Interviewer: The target is sporulation protein YqfC from Bacilli: MSKLKQRIGSMLQQTFDLPSEVTLELPRITMVGSIHAYIENHHGLLVFQDQELRVKVYGGFVRIKGERFVLKMMIEQEILLEGTINEVTFHSDKER

The starting minibinder is: SPPRGVLLTVWNIPPPGMKPTPDYPAVTVVPPDAEEAAEALRIIAKHIGKRLAARARGEPLSRADKEERSRDLREFVEKLRRANQ

The predicted pose of the binder on its target:
């Protein structure tokens, strides 16, 4: 719990001052508490296990780790993940 | 007092060839409780419903529906920010 809050606060942040046209096709992850992740415009499901989800995005992939993961919806380029979410991290294709 | 959890974190990933810039900073809001979490889920469920209806018609989600989704989420985050001041 505290690890997830710390990771979210340091790794994922979003402004809403972007033009709507720019954000319509961008991959987007909306977290609701530590239970749900709604993923839009992803570029592919790479891994799904009960403790890990990986989705392709621009320049890399997002890894979501946790417990008891269920895909409540997976259609087109959208996913609704439910479970206990412990970590969300971005992994670049480029070395930094 | 105990700290409140993160209710909503939204992260846009820039398209290829666009530099990561200040124009894409992320926002995290700290919500009060389960009522606001339920409202966030209702907004998401509304737009999942539109996706499912479009699939039933053999159609992609329309641009107008995508715009409404982004607007609904944006407006909800702004409402939470004001309520938590």
């Amino acid at each position: 719990m505290s690890k997830l809050k710390q990771r979210i606060g340091s790794m994922l942040q979003q402004t809403f001052d972007l033009p709507s046209e720019v954000t319509l096709e961008l991959p987007r992850i909306t977290m609701v508490g530590s239970i749900h992740a709604y993923i839009e415009n992803h570029h592919g499901l790479l891994v799904f296990q009960d403790q890990e989800l990986r989705v392709k995005v621009y320049g890399g992939f997002v890894r979501i780790k946790g417990e008891r993961f269920v895909l409540k919806m997976m259609i087109e380029q959208e996913i609704l993940l439910e479970g206990t979410i412990n970590e969300v991290t971005f992994h670049s294709d480029k070395e930094r | 007092s105990p700290p409140r959890g993160v209710l909503l974190t939204v992260w846009n990933i820039p398209p290829p060839g666009m530099k990561p810039t200040p124009d894409y900073p992320a926002v995290t809001v700290v919500p009060p409780d389960a009522e606001e979490a339920a409202e966030a889920l209702r907004i998401i469920a509304k737009h999942i419903g539109k996706r499912l209806a479009a699939r039933a018609r053999g159609e992609p989600l329309s641009r107008a529906d995508k715009e409404e989704r982004s607007r609904d989420l944006r407006e909800f985050v702004e409402k939470l920010r004001r309520a938590n001041q």

All structures and binding effects here are computed, not measured.

If the binder acquires Trp11Ile/Ile13Leu, which way does binding move?

Designer: Sharply upward, most likely. In the binder's first strand, Trp11 rests against target Val62, and Ile13 against target Val57 and Tyr58. Afterward the pose shifts: Ile11 and Leu13 form backbone hydrogen bonds with target Ile29 and Pro27, respectively, and Leu13 nestles among target Pro27, Ile29 and Val62. Better strand pairing may explain the gain, though neither replacement earns credit alone. This becomes the parent sequence.

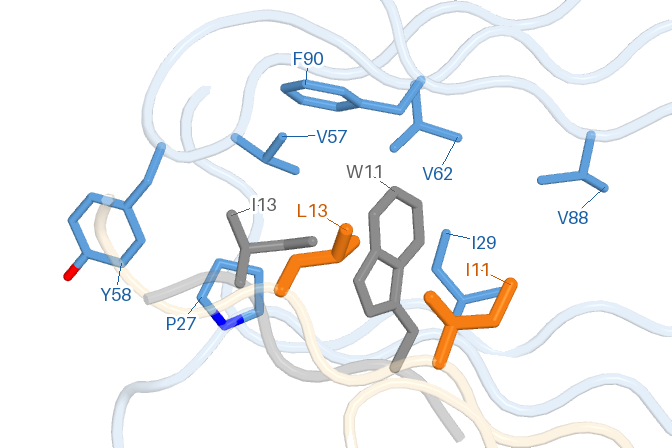
Trp11Ile/Ile13Leu near target Pro27, Ile29 and Val62, with old side chains gray, new ones orange and target residues blue. These views use one predicted model apiece and draw its polar contacts as dashes; some don't hold up in repeat predictions, and the text doesn't count them.

Interviewer: What is the expected effect of Arg63Met?

Designer: It is expected to enhance binding, and it carries forward. In the binder's second helix, Arg63 grazes target Glu21 and Leu24, while methionine grazes only Leu24. Such faint contacts don't explain the gain.

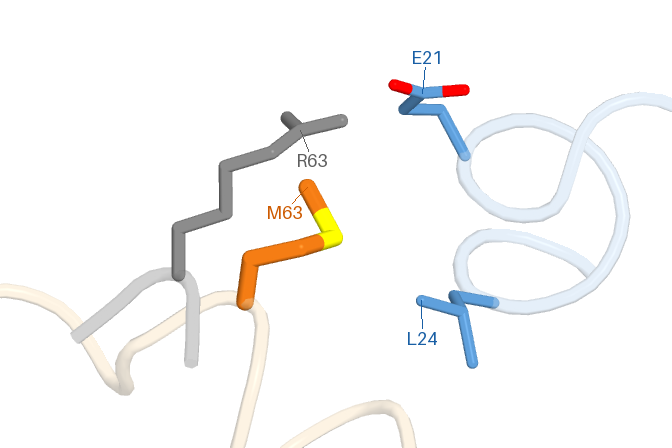
Arg63Met beside target Glu21 and Leu24.

Interviewer: Is Val10Ile an upgrade or a downgrade?

Designer: A large predicted downgrade, so valine stays. This strand position keeps its contact with target Arg28 and adds Thr30, but binder Leu8 loses target Val32 and binder Glu67 loses target Leu24. Those losses may outweigh the added packing.

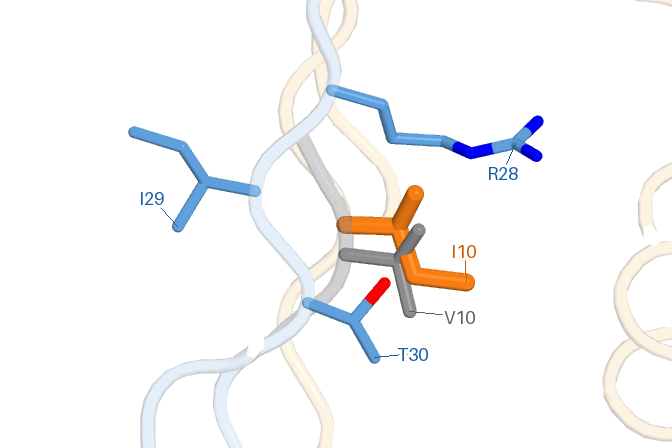
Val10Ile beside target Arg28, Ile29 and Thr30.

Interviewer: Gain, loss or no change from Gly17Tyr?

Designer: A large predicted loss. The loop glycine has no stable partner, whereas tyrosine reaches target Met31, Glu87 and Val88. The pose shifts, and binder Leu13 stops packing against target Pro27 and Ile29, suggesting that the ring finds its contacts at the strand's expense.

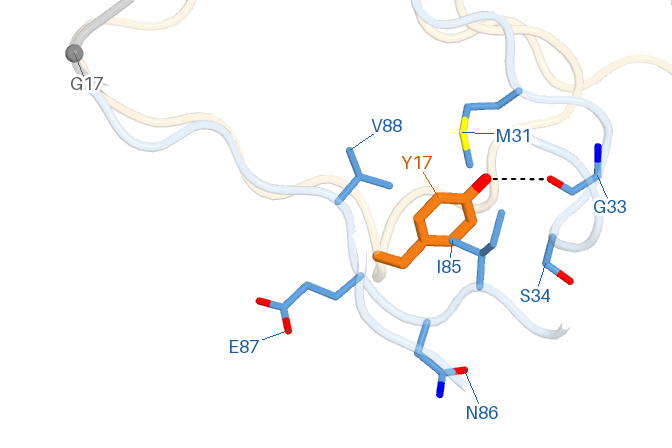
Gly17Tyr near target Met31, Glu87 and Val88, with the old binder overlaid on the new pose.

Interviewer: Does Met18Gly/Tyr24Ala/Arg69Phe improve binding?

Designer: No, a severe regression is predicted, with no reliable pose. In the parent sequence, loop residue Met18 touches target Leu18 and Leu26, and Tyr24 touches target Thr23. Arg69, in the second helix, hydrogen-bonds to target Tyr38 and forms salt bridges with target Glu40 and Glu78. Which replacement matters most is unclear.

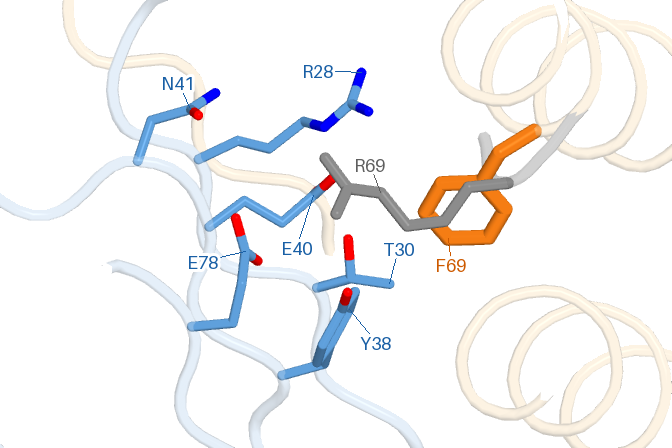
Arg69Phe near target Tyr38, Glu40 and Glu78.

Interviewer: If the parent sequence acquires Leu13Lys, where does binding go?

Designer: Steeply downward, most likely. Lysine keeps neither leucine's backbone bond nor its packing against target Pro27, Ile29 and Val62, and the binder sits differently. This nonpolar patch probably disfavors a buried charge.

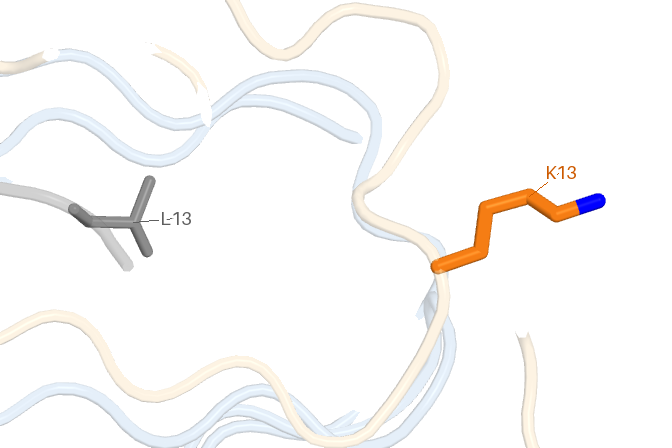
Leu13Lys, with the old binder overlaid on the new pose.

Interviewer: What should I expect from Pro16Val/Ala37Leu/Leu41Gln?

Designer: Greatly diminished predicted binding. The loop's Pro16 skims target Tyr58 and Gly59. In the first helix, Ala37 skims target Val32, while Leu41 lies against target Val32 and His36. Polar glutamine may suit that spot poorly, but the variant's placement is too uncertain to tell.

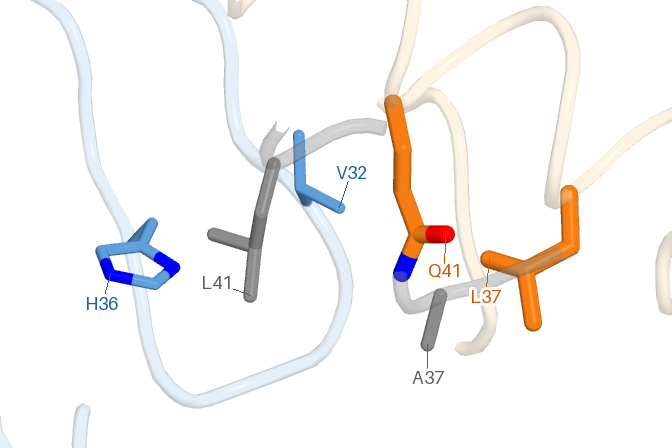
Ala37Leu/Leu41Gln beside target Val32 and His36.

Interviewer: Upgrade or downgrade for Leu8Glu/Leu13Phe?

Designer: A major predicted downgrade, in a different pose. Binder position 8 trades packing against target Val32 for a glancing contact with Asn86, and position 13 leaves its patch for target Phe90. Added charge, added bulk or both may unseat the strand.

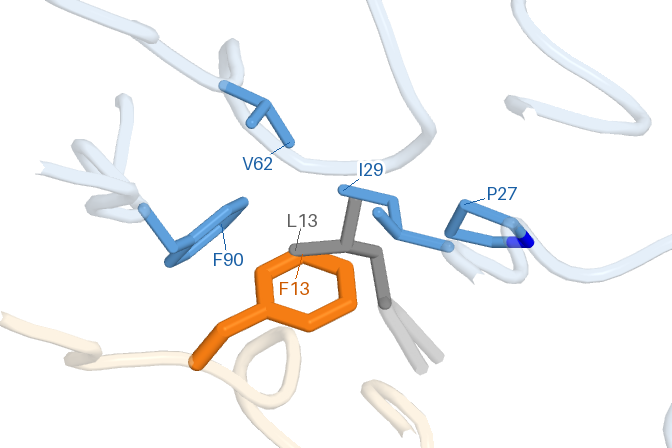
Leu13Phe with target Pro27, Ile29, Val62 and Phe90, the old binder overlaid on the new pose.

Interviewer: Gain, loss or no change from Leu7Trp/Ile44Leu/Arg69Val?

Designer: A heavy predicted loss. In the parent sequence, Leu7 bonds backbone to backbone with target Gly33, and the first helix's Ile44 joins Arg69 against target Tyr38. Valine cannot make arginine's salt bridges, but without a trustworthy pose the cause stays open.

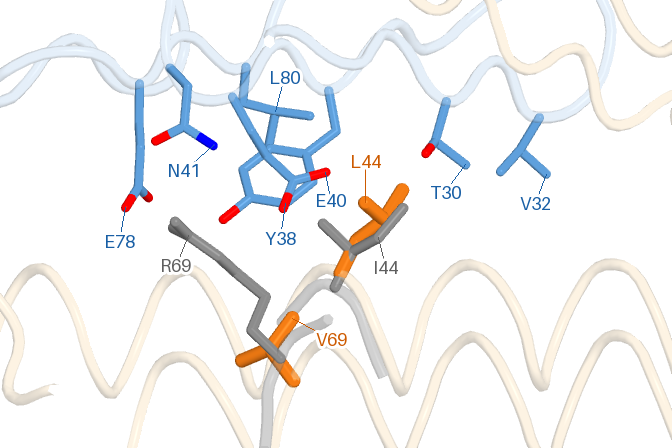
Ile44Leu/Arg69Val near target Tyr38, Glu40 and Glu78, overlaid on the earlier pose.

Interviewer: Is Tyr24Phe/Ala37Arg/His47Phe an improvement?

Designer: No, a large computed regression, with no dependable placement. Binder Tyr24 normally meets target Thr23, while the first helix's Ala37 and His47 only brush target Val32 and Tyr38, respectively. These modest contacts leave the drop unexplained.

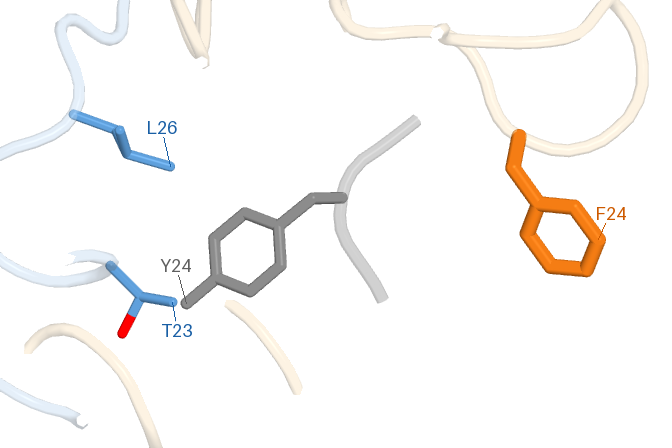
Tyr24Phe near target Thr23 and Leu26, overlaid on the earlier pose.

Interviewer: Which way would Leu41Ala/His47Arg/Arg69Glu move binding?

Designer: Far downward, most likely. Alanine shortens the side chain covering target Val32 and His36, arginine brings charge near target Tyr38, and glutamate reverses the charge facing target Glu40 and Glu78. Lost packing and repulsion are plausible, though no convincing pose emerges.

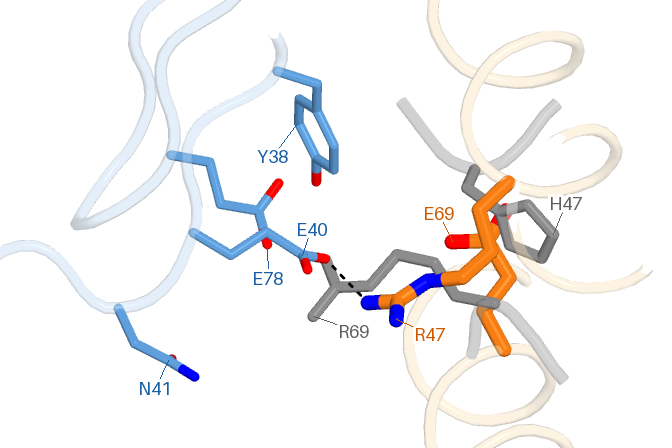
His47Arg/Arg69Glu near target Tyr38, Glu40 and Glu78.

Interviewer: What is the expected effect of Leu7Lys/Asn12His/Tyr24Gly?

Designer: It is expected to diminish binding greatly. This step alters the strand where Leu7 pairs with target Gly33 and Asn12 skims target Pro27 and Arg28, and removes the loop's ring from target Thr23. The resulting complex is too uncertain to assign blame.

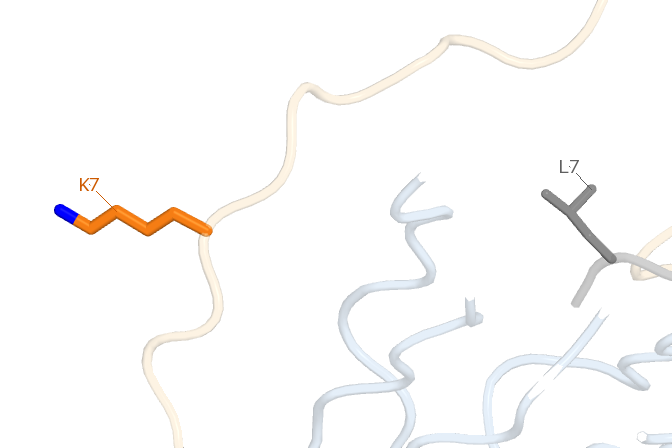
Leu7Lys, overlaid on the earlier pose.

Interviewer: Is Val10Thr/Arg51Lys/Arg69Tyr an upgrade or a downgrade?

Designer: A steep predicted downgrade, again without a settled pose. Arg51, in the binder's first helix, lies along target Ile75 and Glu76 and pairs with target Glu78. Lysine keeps the charge with less reach, threonine adds polarity beside target Arg28, and tyrosine removes position 69's charge. Any of these could contribute.

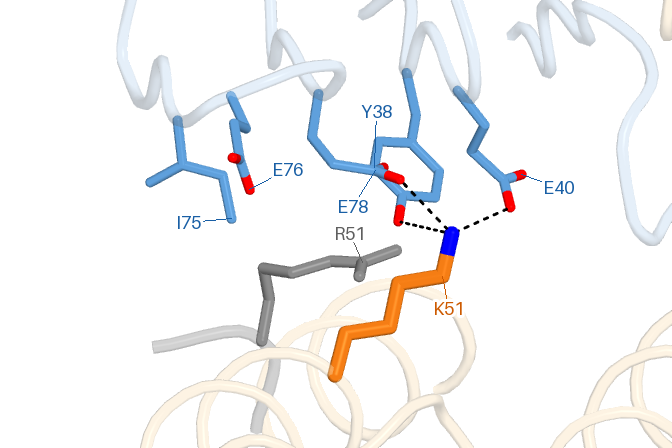
Arg51Lys near target Ile75, Glu76 and Glu78.

Interviewer: Gain, loss or no change from Leu13Lys/Glu67His/Leu73Asp?

Designer: A large modelled loss, with a different pose. In the second helix, His67 retains contact with target Leu24, while Asp73 largely gives up leucine's packing against target Arg28. Binder Lys13 again has no stable partner and, judging from its effect alone, may suffice to explain the loss.

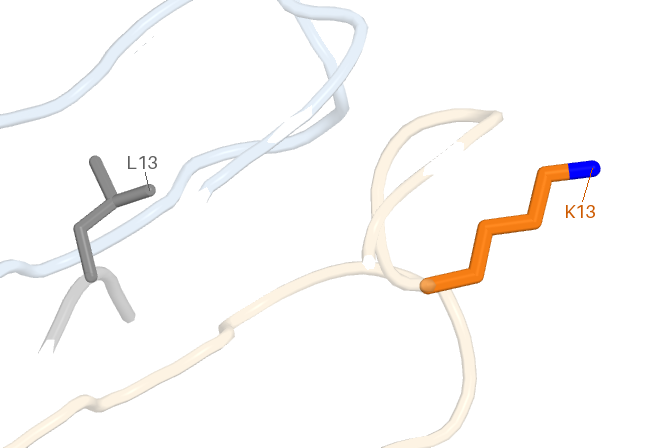
Leu13Lys, with the old binder superimposed on the new pose.

Interviewer: Does Leu8Val/Ser70Gln improve binding?

Designer: No, a large regression is predicted. Val8 still meets target Val32. In the second helix, Ser70 hardly reaches the target, whereas Gln70 hydrogen-bonds to target Thr23 and touches Leu24. Binder Thr9 loses its packing against target Met31, but the contacts don't readily explain so large a drop.

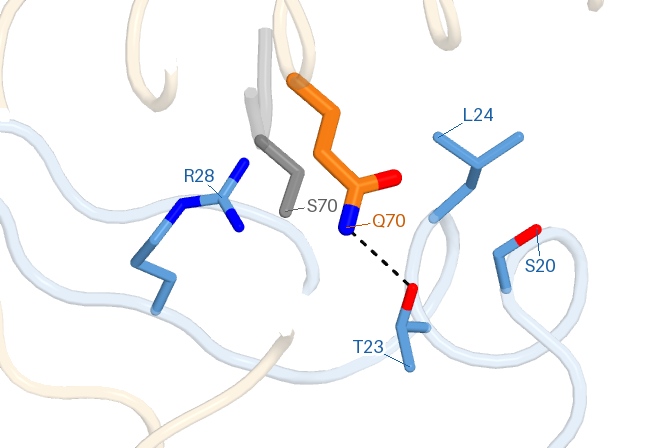
Ser70Gln near target Thr23, Leu24 and Arg28.

Interviewer: Suppose the parent sequence acquires Leu13Ile/Pro32Met/Met63Arg. Where does binding go?

Designer: Strongly upward, most likely, and this becomes the parent sequence. Ile13 keeps the backbone bond and packing with target Pro27, trading target Ile29 and Val62 for Val57. Met32, in the binder's second strand, lightly touches target Val32, where proline has no lasting contact. Arg63 hydrogen-bonds to target Thr23 instead of grazing Leu24. Positions 13 and 63 regain their starting residues, but this step isolates none of the three.

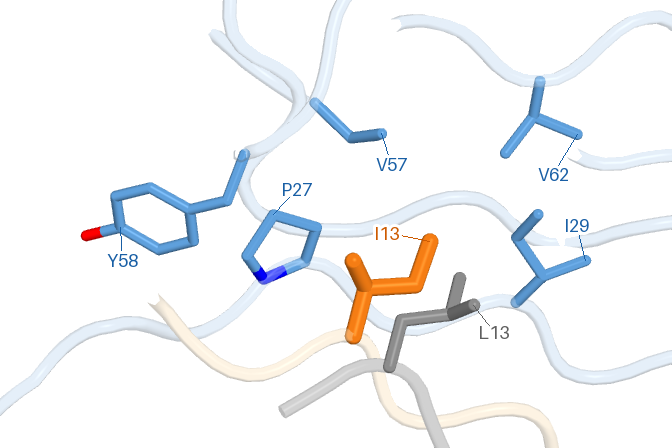
Leu13Ile among target Pro27, Ile29, Val57 and Val62.

Interviewer: What effect is expected from Pro15Met/Arg69Met?

Designer: Essentially none is predicted, so the parent sequence stays. The loop's Met15 covers target Leu26 and Tyr58 as proline does. Met69 loses the bonds to target Tyr38, Glu40 and Glu78, but also removes a positive charge near target Arg28, which may compensate.

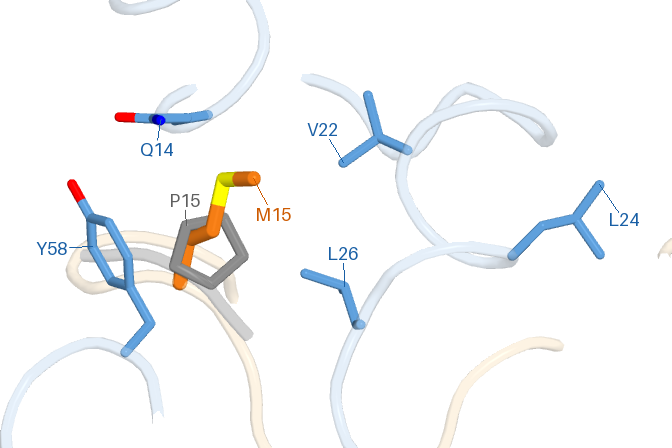
Pro15Met beside target Leu26 and Tyr58.

Interviewer: Upgrade or downgrade for Lys19Leu/Arg74Pro?

Designer: Neither; it is a predicted sideways move and isn't kept. Loop position 19 has no stable partner either way, and position 74, in the second helix, swaps a faint contact with target Glu21 for one with Arg28. Proline often disrupts helices, yet here the pose shifts at no evident cost.

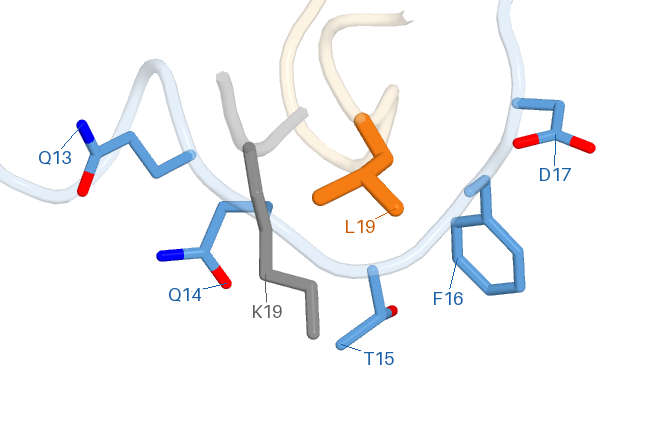
Lys19Leu near target Gln14, Thr15 and Phe16.

Interviewer: Gain, loss or no change from Val10Tyr/Leu41Ala/Arg69Glu?

Designer: A predicted loss, with a shifted pose. Tyr10 still meets target Arg28, but Ala41 loses target Val32 and His36. Glu69 gives up arginine's salt bridges for one with target Arg28 and sits near negatively charged target Glu40. Lost packing and repulsion may both contribute.

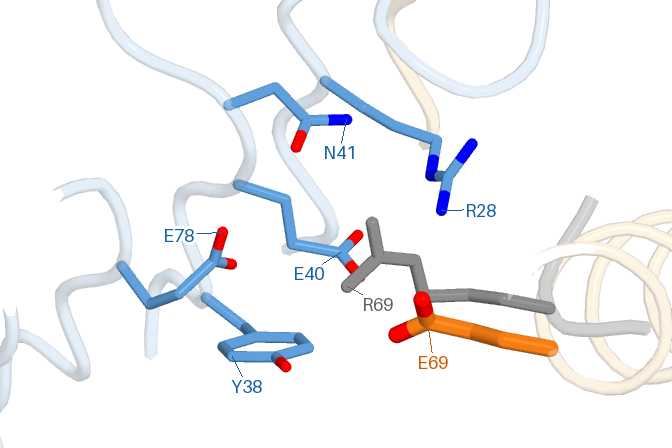
Arg69Glu near target Arg28, Glu40 and Glu78.

Interviewer: Which design comes out best overall?

Designer: The one from the Leu13Ile/Pro32Met/Met63Arg step: SPPRGVLLTVINIPPPGMKPTPDYPAVTVVPMDAEEAAEALRIIAKHIGKRLAARARGEPLSRADKEERSRDLREFVEKLRRANQ

It differs from the start only by Trp11Ile/Pro32Met and is predicted to bind far better, with a confidently modelled interface.

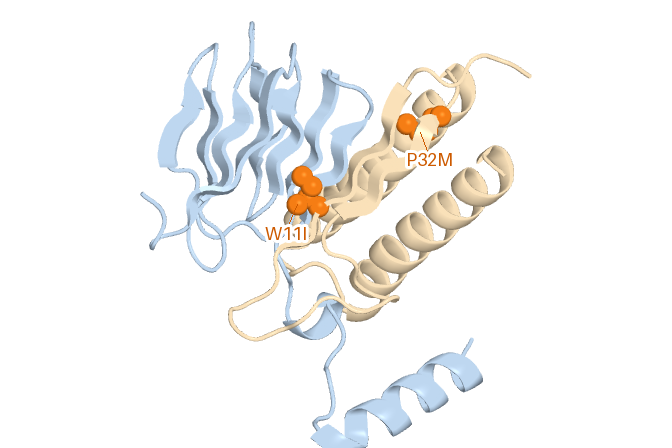
The final complex, with the target pale blue, the binder pale orange and side chains differing from the start as orange spheres.

Interviewer: What does this target want from a binder?

Designer: The predictions favor a paired strand, with binder Leu7, Thr9, Ile11 and Ile13 bonding to the backbone of target Gly33, Met31, Ile29 and Pro27, respectively. They prefer valine at position 10 and a branched, nonpolar side chain at 13.

Around that strand, they favor hydrophobic cover: binder Pro15, Met18 and Tyr24 around target Leu26, Leu41 over target Val32 and His36, and Ile44 and Ile48 over target Tyr38. Binder Arg51, Arg55, Lys66 and Arg69 supply positive charges for the target's glutamates, although methionine at 69 is tolerated alongside Pro15Met.

They disfavor lysine at 13, isoleucine at 10 and tyrosine at 17. Small or polar residues at 41 and glutamate at 69 also look unfavorable, though that evidence comes only from combined replacements. Extra contacts appear to be worth little if the strand loses its packing.